A protein surface that mixes oily side chains with amides and acids sets a binder two competing tasks: it must shield the nonpolar groups from water without stranding the polar ones. The surface in question here is a largely helical site on an HPt domain-containing protein from Desulfobulbales, and the binder is a nanobody. All structures and outcomes below come from computational prediction, and none has been tested experimentally.

Target sequence: MSARQLSDRIRLFLCEQFQLTPDQVAEMMPNFIATLSVHMENLERSLAADDPLVIGKAGHTIKGALLNLGLTDYAELAYAIEKMGKGGDRSADYKALVANLRRLITPLIG

Starting nanobody: QVQLVESGGGLVQAGGSLRLSCAASGSISTVKMMGWYRQAPGKERELVAAIVLGLDSKYYADSVKGRFTISRDNAKNTVYLQMNSLKPEDTAVYYCAAFWASGGGSYWGQGTQVTVSS

Modelled complex:
């Protein structure tokens, strides 16, 4: 999905669900993108801990951000990481799951 | 179902301060954004400040930037609006509103009057 397609999804969601105007969303969008970028970086950084609980907590955080932006399909991927991590699953390929999420949101966050 | 109760309004001289409170109760776990709106007589209701809870991201109308601060107390399920350097133009009924992502619904308080005398 392109950056414009993702931005349009977020704009339509926020305008409809939170009764925001397009101008209000435009003012907030750079902050949303910056916050999502920080959470994505933190999730990637969590892989170095070699601790599923740390990874799962980072997954929980980015899931919340994605839900608030109306990106529920991407939030489901983050939820899978959260659930496996908080459950202590050492057999999951966290590196591949995190890389897939990064790839999908990169058009939005760079 | 969410219930919202505003408090803290009143009469204040220009240059003064007020702190509005919005206590939320009920099924608040689904609330994704809370905001303060105001409506002056004969005017449309306008968004003054909002907080997107999952992103801790805040919005302020241009007319209140630098003077008003929205905040929350997670332990008390309460959102505040600190209003400093008040002007007569800030005179309005102030409403708290809560919004959730699923279903597109909103909840509104009954409002609290803020009157700023010159």
């Amino acid at each position: 999905m392109s950056a414009r397609q993702l931005s349009d999804r977020i704009r339509l969601f926020l305008c409809e669900q939170f009764q925001l105007t397009p101008d209000q969303v435009a003012e907030m969008m750079p902050n949303f993108i910056a916050t999502l970028s920080v959470h994505m970086e933190n999730l990637e950084r969590s892989l170095a801990a070699d601790d599923p609980l740390v990874i799962g907590k980072a997954g929980h955080t980015i899931k919340g951000a994605l839900l608030n932006l109306g990106l529920t399909d991407y939030a489901e991927l983050a939820y899978a990481i959260e659930k496996m991590g908080k459950g202590g699953d050492r057999s999951a390929d966290y590196k591949a799951l995190v890389a897939n999420l990064r790839r999908l949101i990169t058009p939005l966050i760079g | 179902q969410v219930q919202l109760v505003e408090s803290g309004g009143g009469l204040v001289q220009a240059g003064g301060s007020l702190r509005l409170s919005c206590a939320a109760s009920g099924s608040i776990s689904t609330v994704k954004m809370m905001g303060w709106y105001r409506q002056a007589p004969g005017k449309e209701r306008e968004l003054v400040a909002a907080i997107v809870l999952g992103l801790d991201s805040k919005y302020y109308a241009d007319s209140v930037k630098g003077r008003f601060t929205i905040s929350r107390d997670n332990a008390k399920n309460t959102v505040y609006l600190q209003m400093n350097s008040l002007k007569p133009e800030d005179t309005a009924v102030y409403y708290c509103a809560a919004f959730w992502a699923s279903g597109g619904g909103s909840y509104w308080g009954q409002g609290t009057q803020v009157t700023v005398s010159s």

Residues are numbered sequentially along each chain, not by an antibody scheme. Each variant is made from the template, the best design up to that point. Mutations are always in the binder.

The first variant changes Met33 to Ala in CDR1, and Gly104 to Leu and Ser106 to Gln in CDR3. The starting design has no reliable placement on the target, so the old residues have no assignable contacts. Against this template, the prediction is worse. The variant is no more clearly docked, leaving no structural explanation, and is dropped.

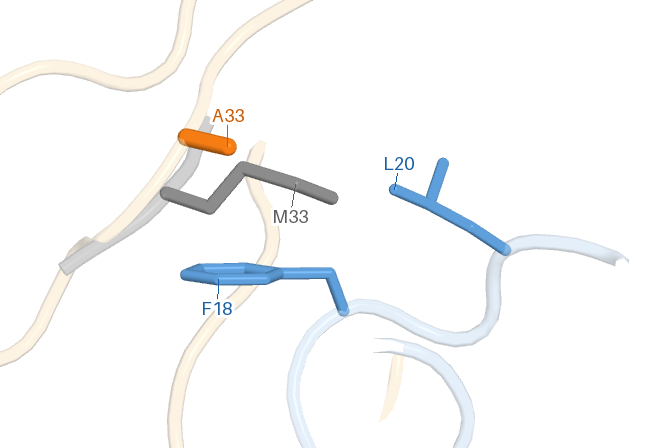
Met33 to Ala near target Phe18 and Leu20, with the old side chain gray, the new one orange and target residues blue. Only one of the repeated predictions is pictured each time, with dashes for its possible hydrogen bonds; some don't hold up in repeat predictions, and the text doesn't count them.

Another variant changes Gly54 to Ala in CDR2, and Phe99 to Asp and Ala101 to Gly in CDR3, again without known contacts. In terms of predicted binding, this is neither a gain nor a loss. With both designs lacking a settled position, the tie says little about these residues, and the template stays.

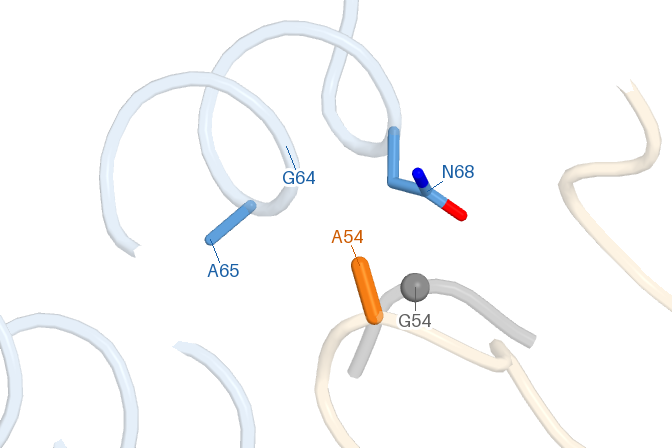
Gly54 to Ala, with target Gly64, Ala65 and Asn68.

Gly54 to Trp and Leu55 to Thr alter neighboring CDR2 residues of the same undocked template. With this pair, binding is expected to increase. A defined complex appears: Trp54 lies against target Phe32, Thr35, Ala65, Asn68 and Leu69, while Thr55 meets Phe32 and Thr35. The broad indole plausibly supplies an anchor that glycine cannot, although the two mutations share the credit. This variant becomes the template.

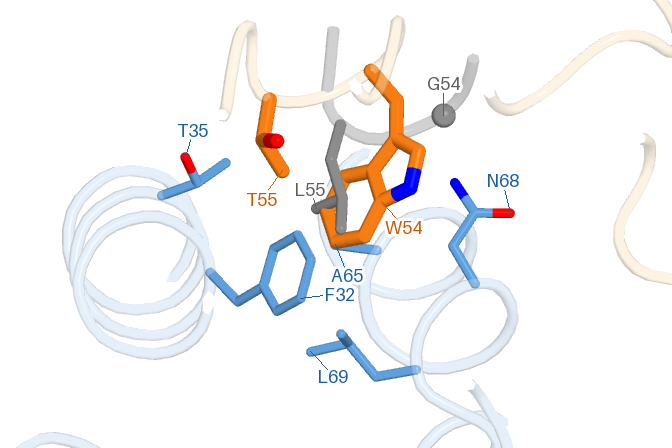
Gly54 to Trp and Leu55 to Thr, with target Phe32, Thr35, Ala65, Asn68 and Leu69.

Ser57 to Asp, Tyr59 to Asn and Gly104 to Tyr come next. In the template, Ser57 rests on target Asn31, Tyr59 covers Gln24, Glu27 and Met28, and Gly104 grazes Gln17. These mutations are expected to lower affinity sharply. The complex loses its definition. Removing the ring at 59 or bringing an acid toward Glu27 could be responsible, but the effects cannot be separated.

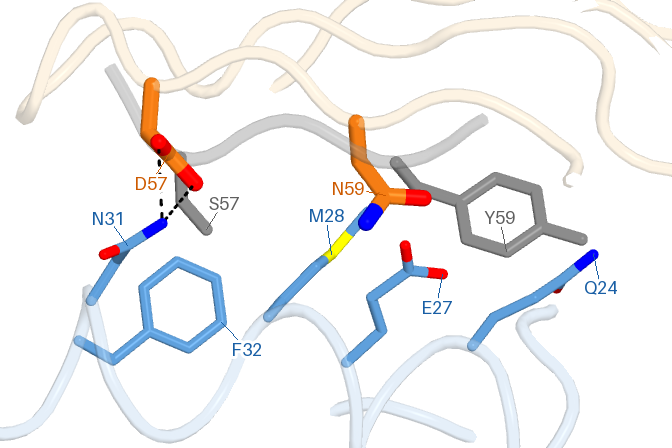
Ser57 to Asp and Tyr59 to Asn, with target Gln24, Glu27, Met28, Asn31 and Phe32.

The same three residues, with the same contacts, are then changed differently: Ser57 to Pro, Tyr59 to Phe and Gly104 to Phe. In short, the forecast is much worse. Again no reliable complex forms, so keeping a ring at 59 is not sufficient here. Both triple variants remove the tyrosine hydroxyl, alter Ser57 and replace a flexible glycine with a bulky ring, and any of these may matter. Neither is kept.

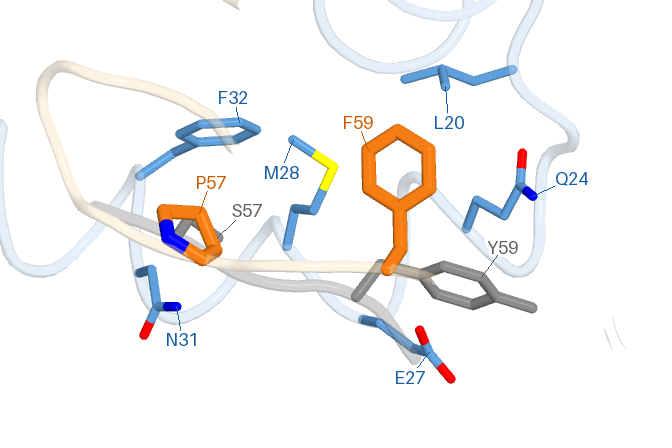
Ser57 to Pro and Tyr59 to Phe, with target Leu20, Gln24, Glu27, Met28, Asn31 and Phe32.

Gly103 to Glu replaces a CDR3 residue that only brushes target Gln17. Carrying it, the binder probably holds about as well as the template. Glu103 makes the same glancing contact, suggesting that its charge remains in water. The glycine stays.

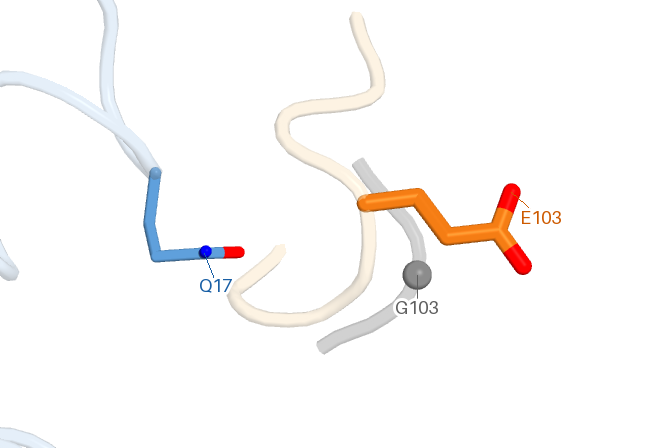
Gly103 to Glu, with target Gln17.

Lys32 to Pro changes a CDR1 residue lying against target Phe18. Compared with the template, the computed result is better. Pro32 keeps Phe18 and adds Asn68. Elsewhere, binder Tyr37 hydrogen bonds to the Phe18 backbone, Leu47 meets Gln24, and the Trp100 backbone bonds to Gln17, while Ser57 eases away from Asn31. Proline may stiffen the loop and suit an aromatic neighbor better than a charged, mobile lysine does. It is carried forward.

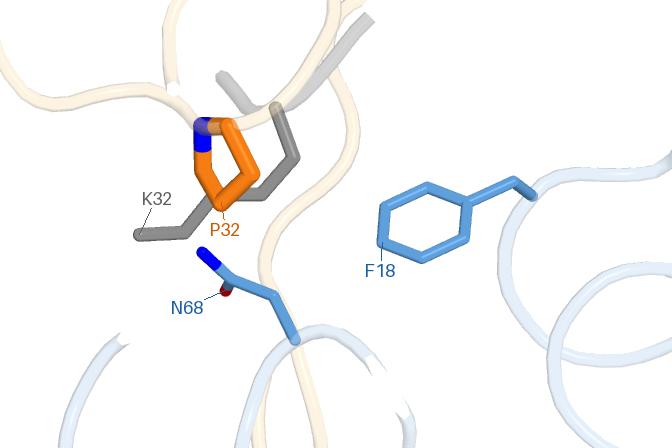
Lys32 to Pro, with target Phe18 and Asn68.

Gly105 to Asp affects a CDR3 position with no persistent target contact. For predicted binding, it is neither an advance nor a setback. The aspartate finds no partner either, and the template is unchanged.

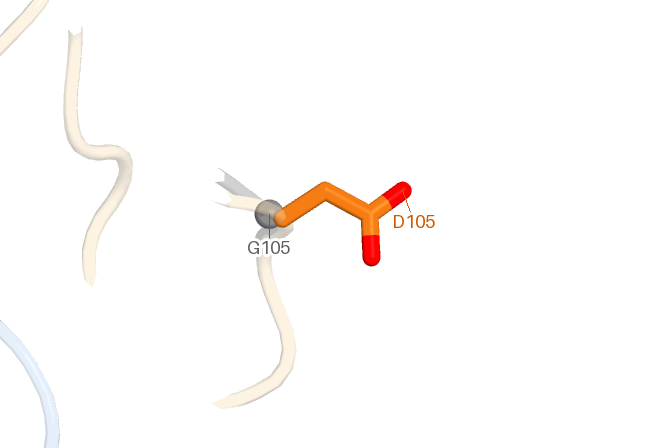
Gly105 to Asp, with no target residue near enough to draw.

Phe99 to Pro and Ala101 to Met are paired in CDR3. Phe99 lies on target Phe18 and Gln19, while Ala101 touches Asn68 and forms a backbone hydrogen bond to Gln17. Binding is expected to fall steeply. The nanobody shifts, Pro99 retains only Phe18, and the Met101 backbone bonds to Asn68 instead. Binder Leu47 trades Gln24 for Leu20, Pro32 loses Phe18, and Val52 loses Phe32. A reshaped CDR3 seems to unseat the other loops, and the pair is rejected.

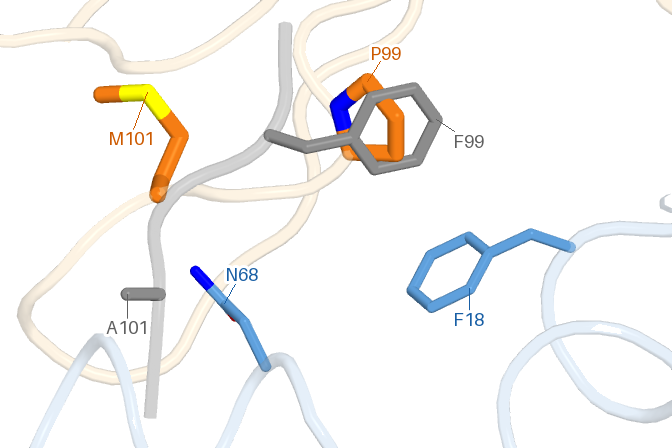
Phe99 to Pro and Ala101 to Met, with target Phe18 and Asn68 and the old binder superimposed on the new pose.

Ser57 to Gly removes a CDR2 side chain that now only skims target Asn31. The mutation is expected to leave affinity intact. Gly57 skims the same residue, although binder Ser102 loses contact with Phe13. The serine apparently contributes little, but it remains in the template.

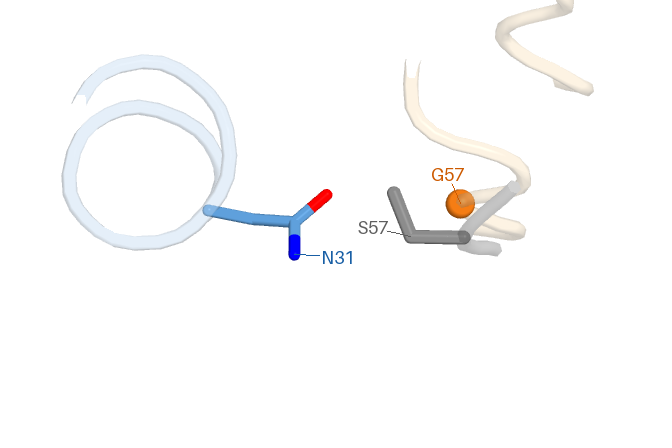
Ser57 to Gly, with target Asn31.

Trp54 to Tyr exchanges the ring that contacts target Phe32, Thr35, Ala65, Asn68 and Leu69. The predicted verdict is far worse. No dependable docking survives this single mutation, so aromatic character alone is not enough. The larger indole probably spans a patch that tyrosine, like glycine or alanine, cannot fill. Trp54 is retained.

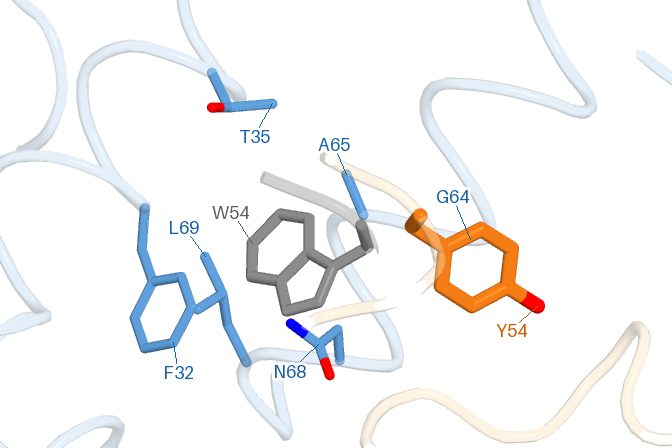
Trp54 to Tyr, with target Phe32, Thr35, Gly64, Ala65, Asn68 and Leu69.

Ser57 to Asn revisits the light contact with target Asn31. Carrying it, the nanobody is predicted to be a weaker binder than the template. Asn57 presses more closely on Asn31 but gains no hydrogen bond. An amide that gives up water without finding a polar partner may cost more than its packing returns, so the serine stays.

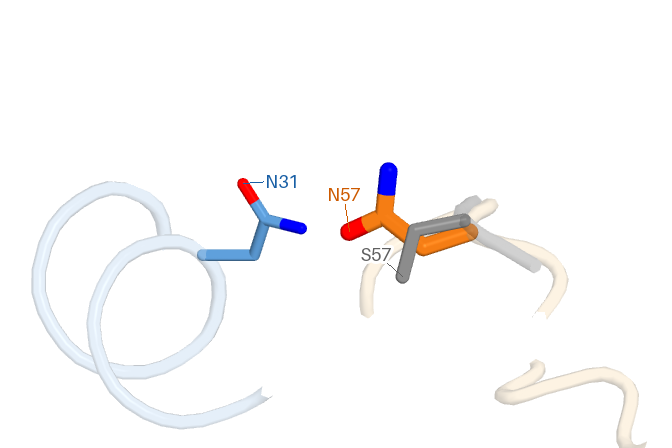
Ser57 to Asn, with target Asn31.

Val52 to Phe enlarges a CDR2 residue touching target Phe32. Set against the template, the prediction is better. Phe52 reaches both Met28 and Phe32, Trp54 exchanges Thr35 for Leu14 and Phe18, and Thr55 hydrogen bonds to Thr35. The hydrogen bonds from binder Tyr37 and Trp100 disappear, but fuller nonpolar packing appears to outweigh them. This is the new template.

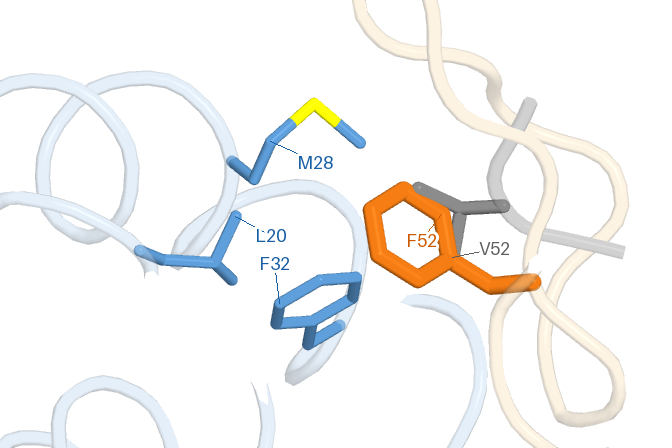
Val52 to Phe, with target Leu20, Met28 and Phe32.

Thr30 to Val changes a CDR1 residue that makes no lasting contact. In terms of modelled binding, it neither helps nor harms. Val30 also stays clear of the target, and is not adopted.

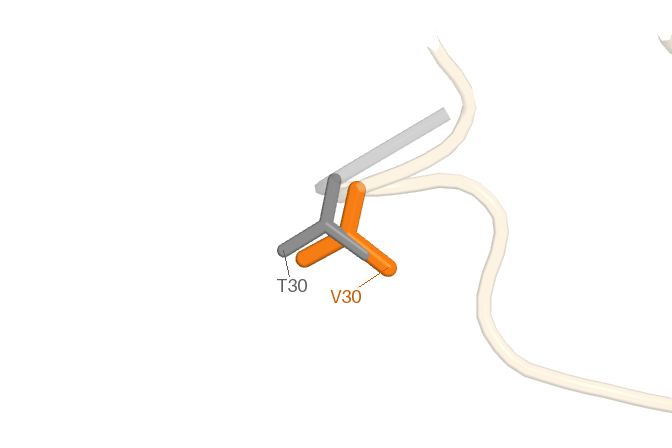
Thr30 to Val, with no target residue within drawing range.

Phe99 to Asp, now made alone, replaces the ring resting on target Phe18 and Gln19. Binding is expected to decrease greatly, and the mutation is discarded. The model can no longer place the nanobody reliably, probably because a small carboxylate is a poor cover for Phe18. The earlier tie involving this mutation came when there was no defined interface to lose.

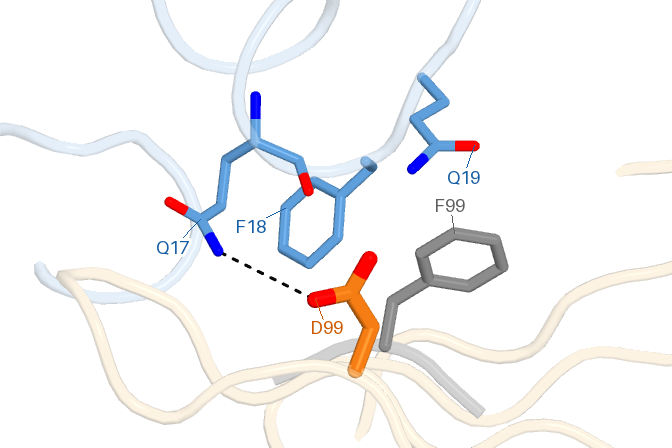
Phe99 to Asp, with target Gln17, Phe18 and Gln19.

Pro32 to Tyr, Phe52 to Ile and Gly103 to Ile span all three loops. Pro32 touches target Phe18 and Asn68, Phe52 covers Met28 and Phe32, and Gly103 brushes Gln17. The combination is expected to lower affinity considerably. Tyr32 keeps both contacts and even hydrogen bonds to the Asn68 backbone, while binder Tyr37 regains its bond and Trp54 regains Thr35. However, Ile52 misses Met28, Ile103 has no steady partner, Met33 leaves Leu20, and Trp54 leaves Leu14 and Phe18. The added hydrogen bonds seem not to repay the lost packing, though no single mutation can be blamed. The template stands.

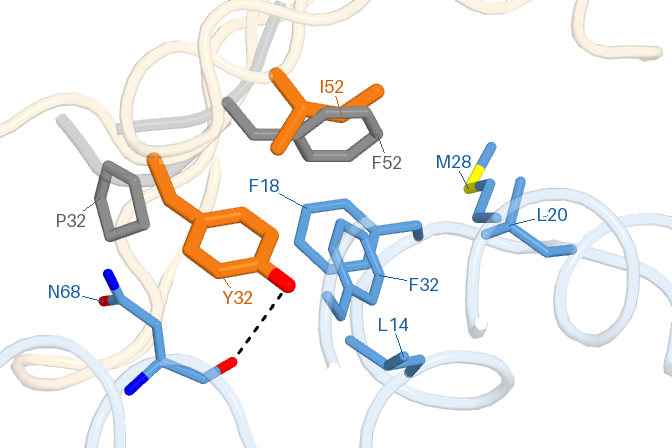
Pro32 to Tyr and Phe52 to Ile, with target Leu14, Phe18, Leu20, Met28, Phe32 and Asn68.

Trp100 to Phe and Ala101 to Leu alter adjacent CDR3 residues. Both lightly touch target Gln17 and Phe18, and Ala101 also grazes Phe13 and Asn68. In a word, the prediction is neutral. Leu101 packs against all four, the Phe100 backbone bonds to Gln17, and Ser106 bonds to Gln19, but Pro32 loses Asn68 and Trp54 loses Leu14. Gains and losses may cancel, and the pair is not kept.

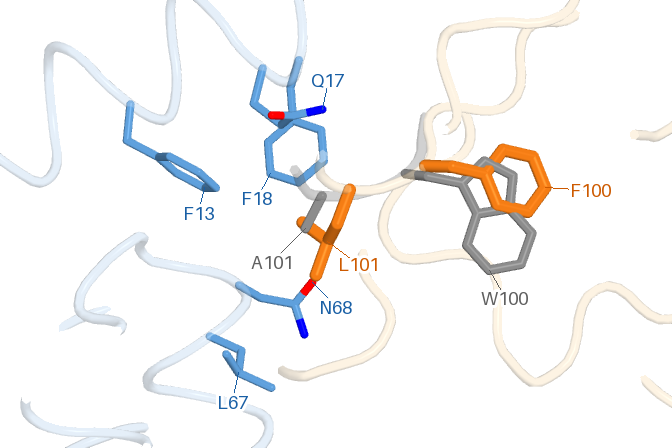
Trp100 to Phe and Ala101 to Leu, with target Phe13, Gln17, Phe18, Leu67 and Asn68.

Leu53 to Asn and Ser57 to Phe in CDR2 are combined with Ala101 to Leu. Leu53 just reaches target Asn68, Ser57 again rests on Asn31, and Ala101 has the light contacts just described. Carrying these, the nanobody is predicted to be a stronger binder than the template. Asn53 remains marginal, Phe57 covers Met28 and Asn31, and Leu101 meets Phe13, Phe18, Leu67 and Asn68. Trp54 returns to Thr35 from Leu14 and Phe18, the Trp100 backbone again bonds to Gln17, and Pro32 loses Asn68. Wider nonpolar coverage is a plausible cause, but none of the three mutations is isolated. All are kept.

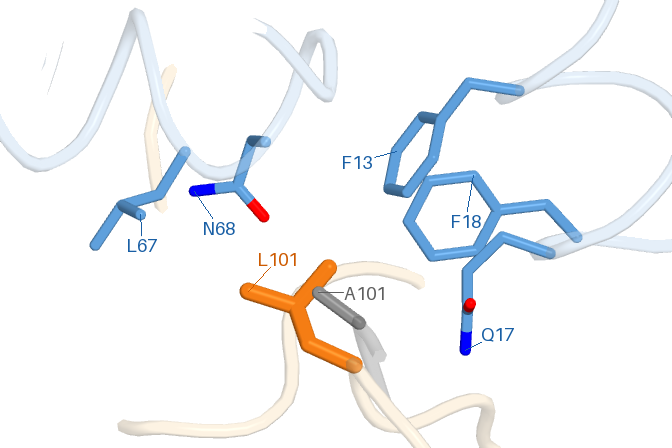
Ala101 to Leu, with target Phe13, Gln17, Phe18, Leu67 and Asn68.

This variant is the best overall, with a confidently modelled interface and far better predicted binding than the start. It carries Pro32, Phe52, Asn53, Trp54, Thr55, Phe57 and Leu101.

Final nanobody: QVQLVESGGGLVQAGGSLRLSCAASGSISTVPMMGWYRQAPGKERELVAAIFNWTDFKYYADSVKGRFTISRDNAKNTVYLQMNSLKPEDTAVYYCAAFWLSGGGSYWGQGTQVTVSS

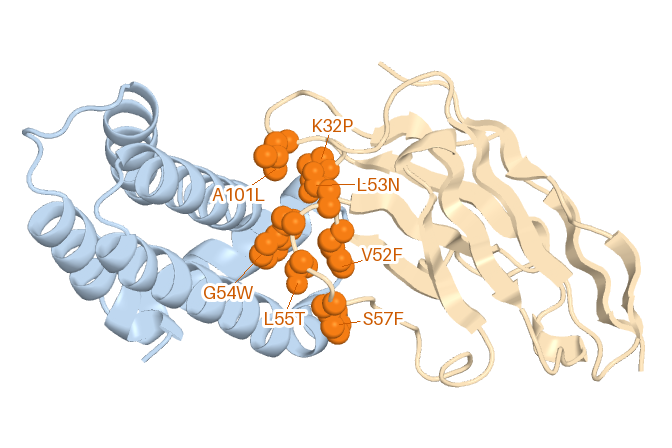
The final complex, with the target pale blue, the binder pale orange and side chains that differ from the start as orange spheres.

The predictions favor a binder that covers two neighboring nonpolar regions. Around target Phe32 and Met28, they call for tryptophan at binder position 54 and phenylalanine at 52, supported by Thr55 bonding to Thr35 and, less certainly, by Phe57 and Tyr59. Around target Phe18, they favor a ring at 99 and proline at 32, with Met33 and Leu101 completing the cover. Polar links accompany this packing: the Trp100 backbone to Gln17, Ser106 to Gln19, and a salt bridge from framework Lys65 to Glu27, whose charge also lies close to that of binder Asp62. Positions 30, 103 and 105 tolerate the single mutations tried but gain nothing. The predictions advise against a smaller ring at 54, an acid at 99, an unpartnered amide at 57, and trading nonpolar packing for extra hydrogen bonds.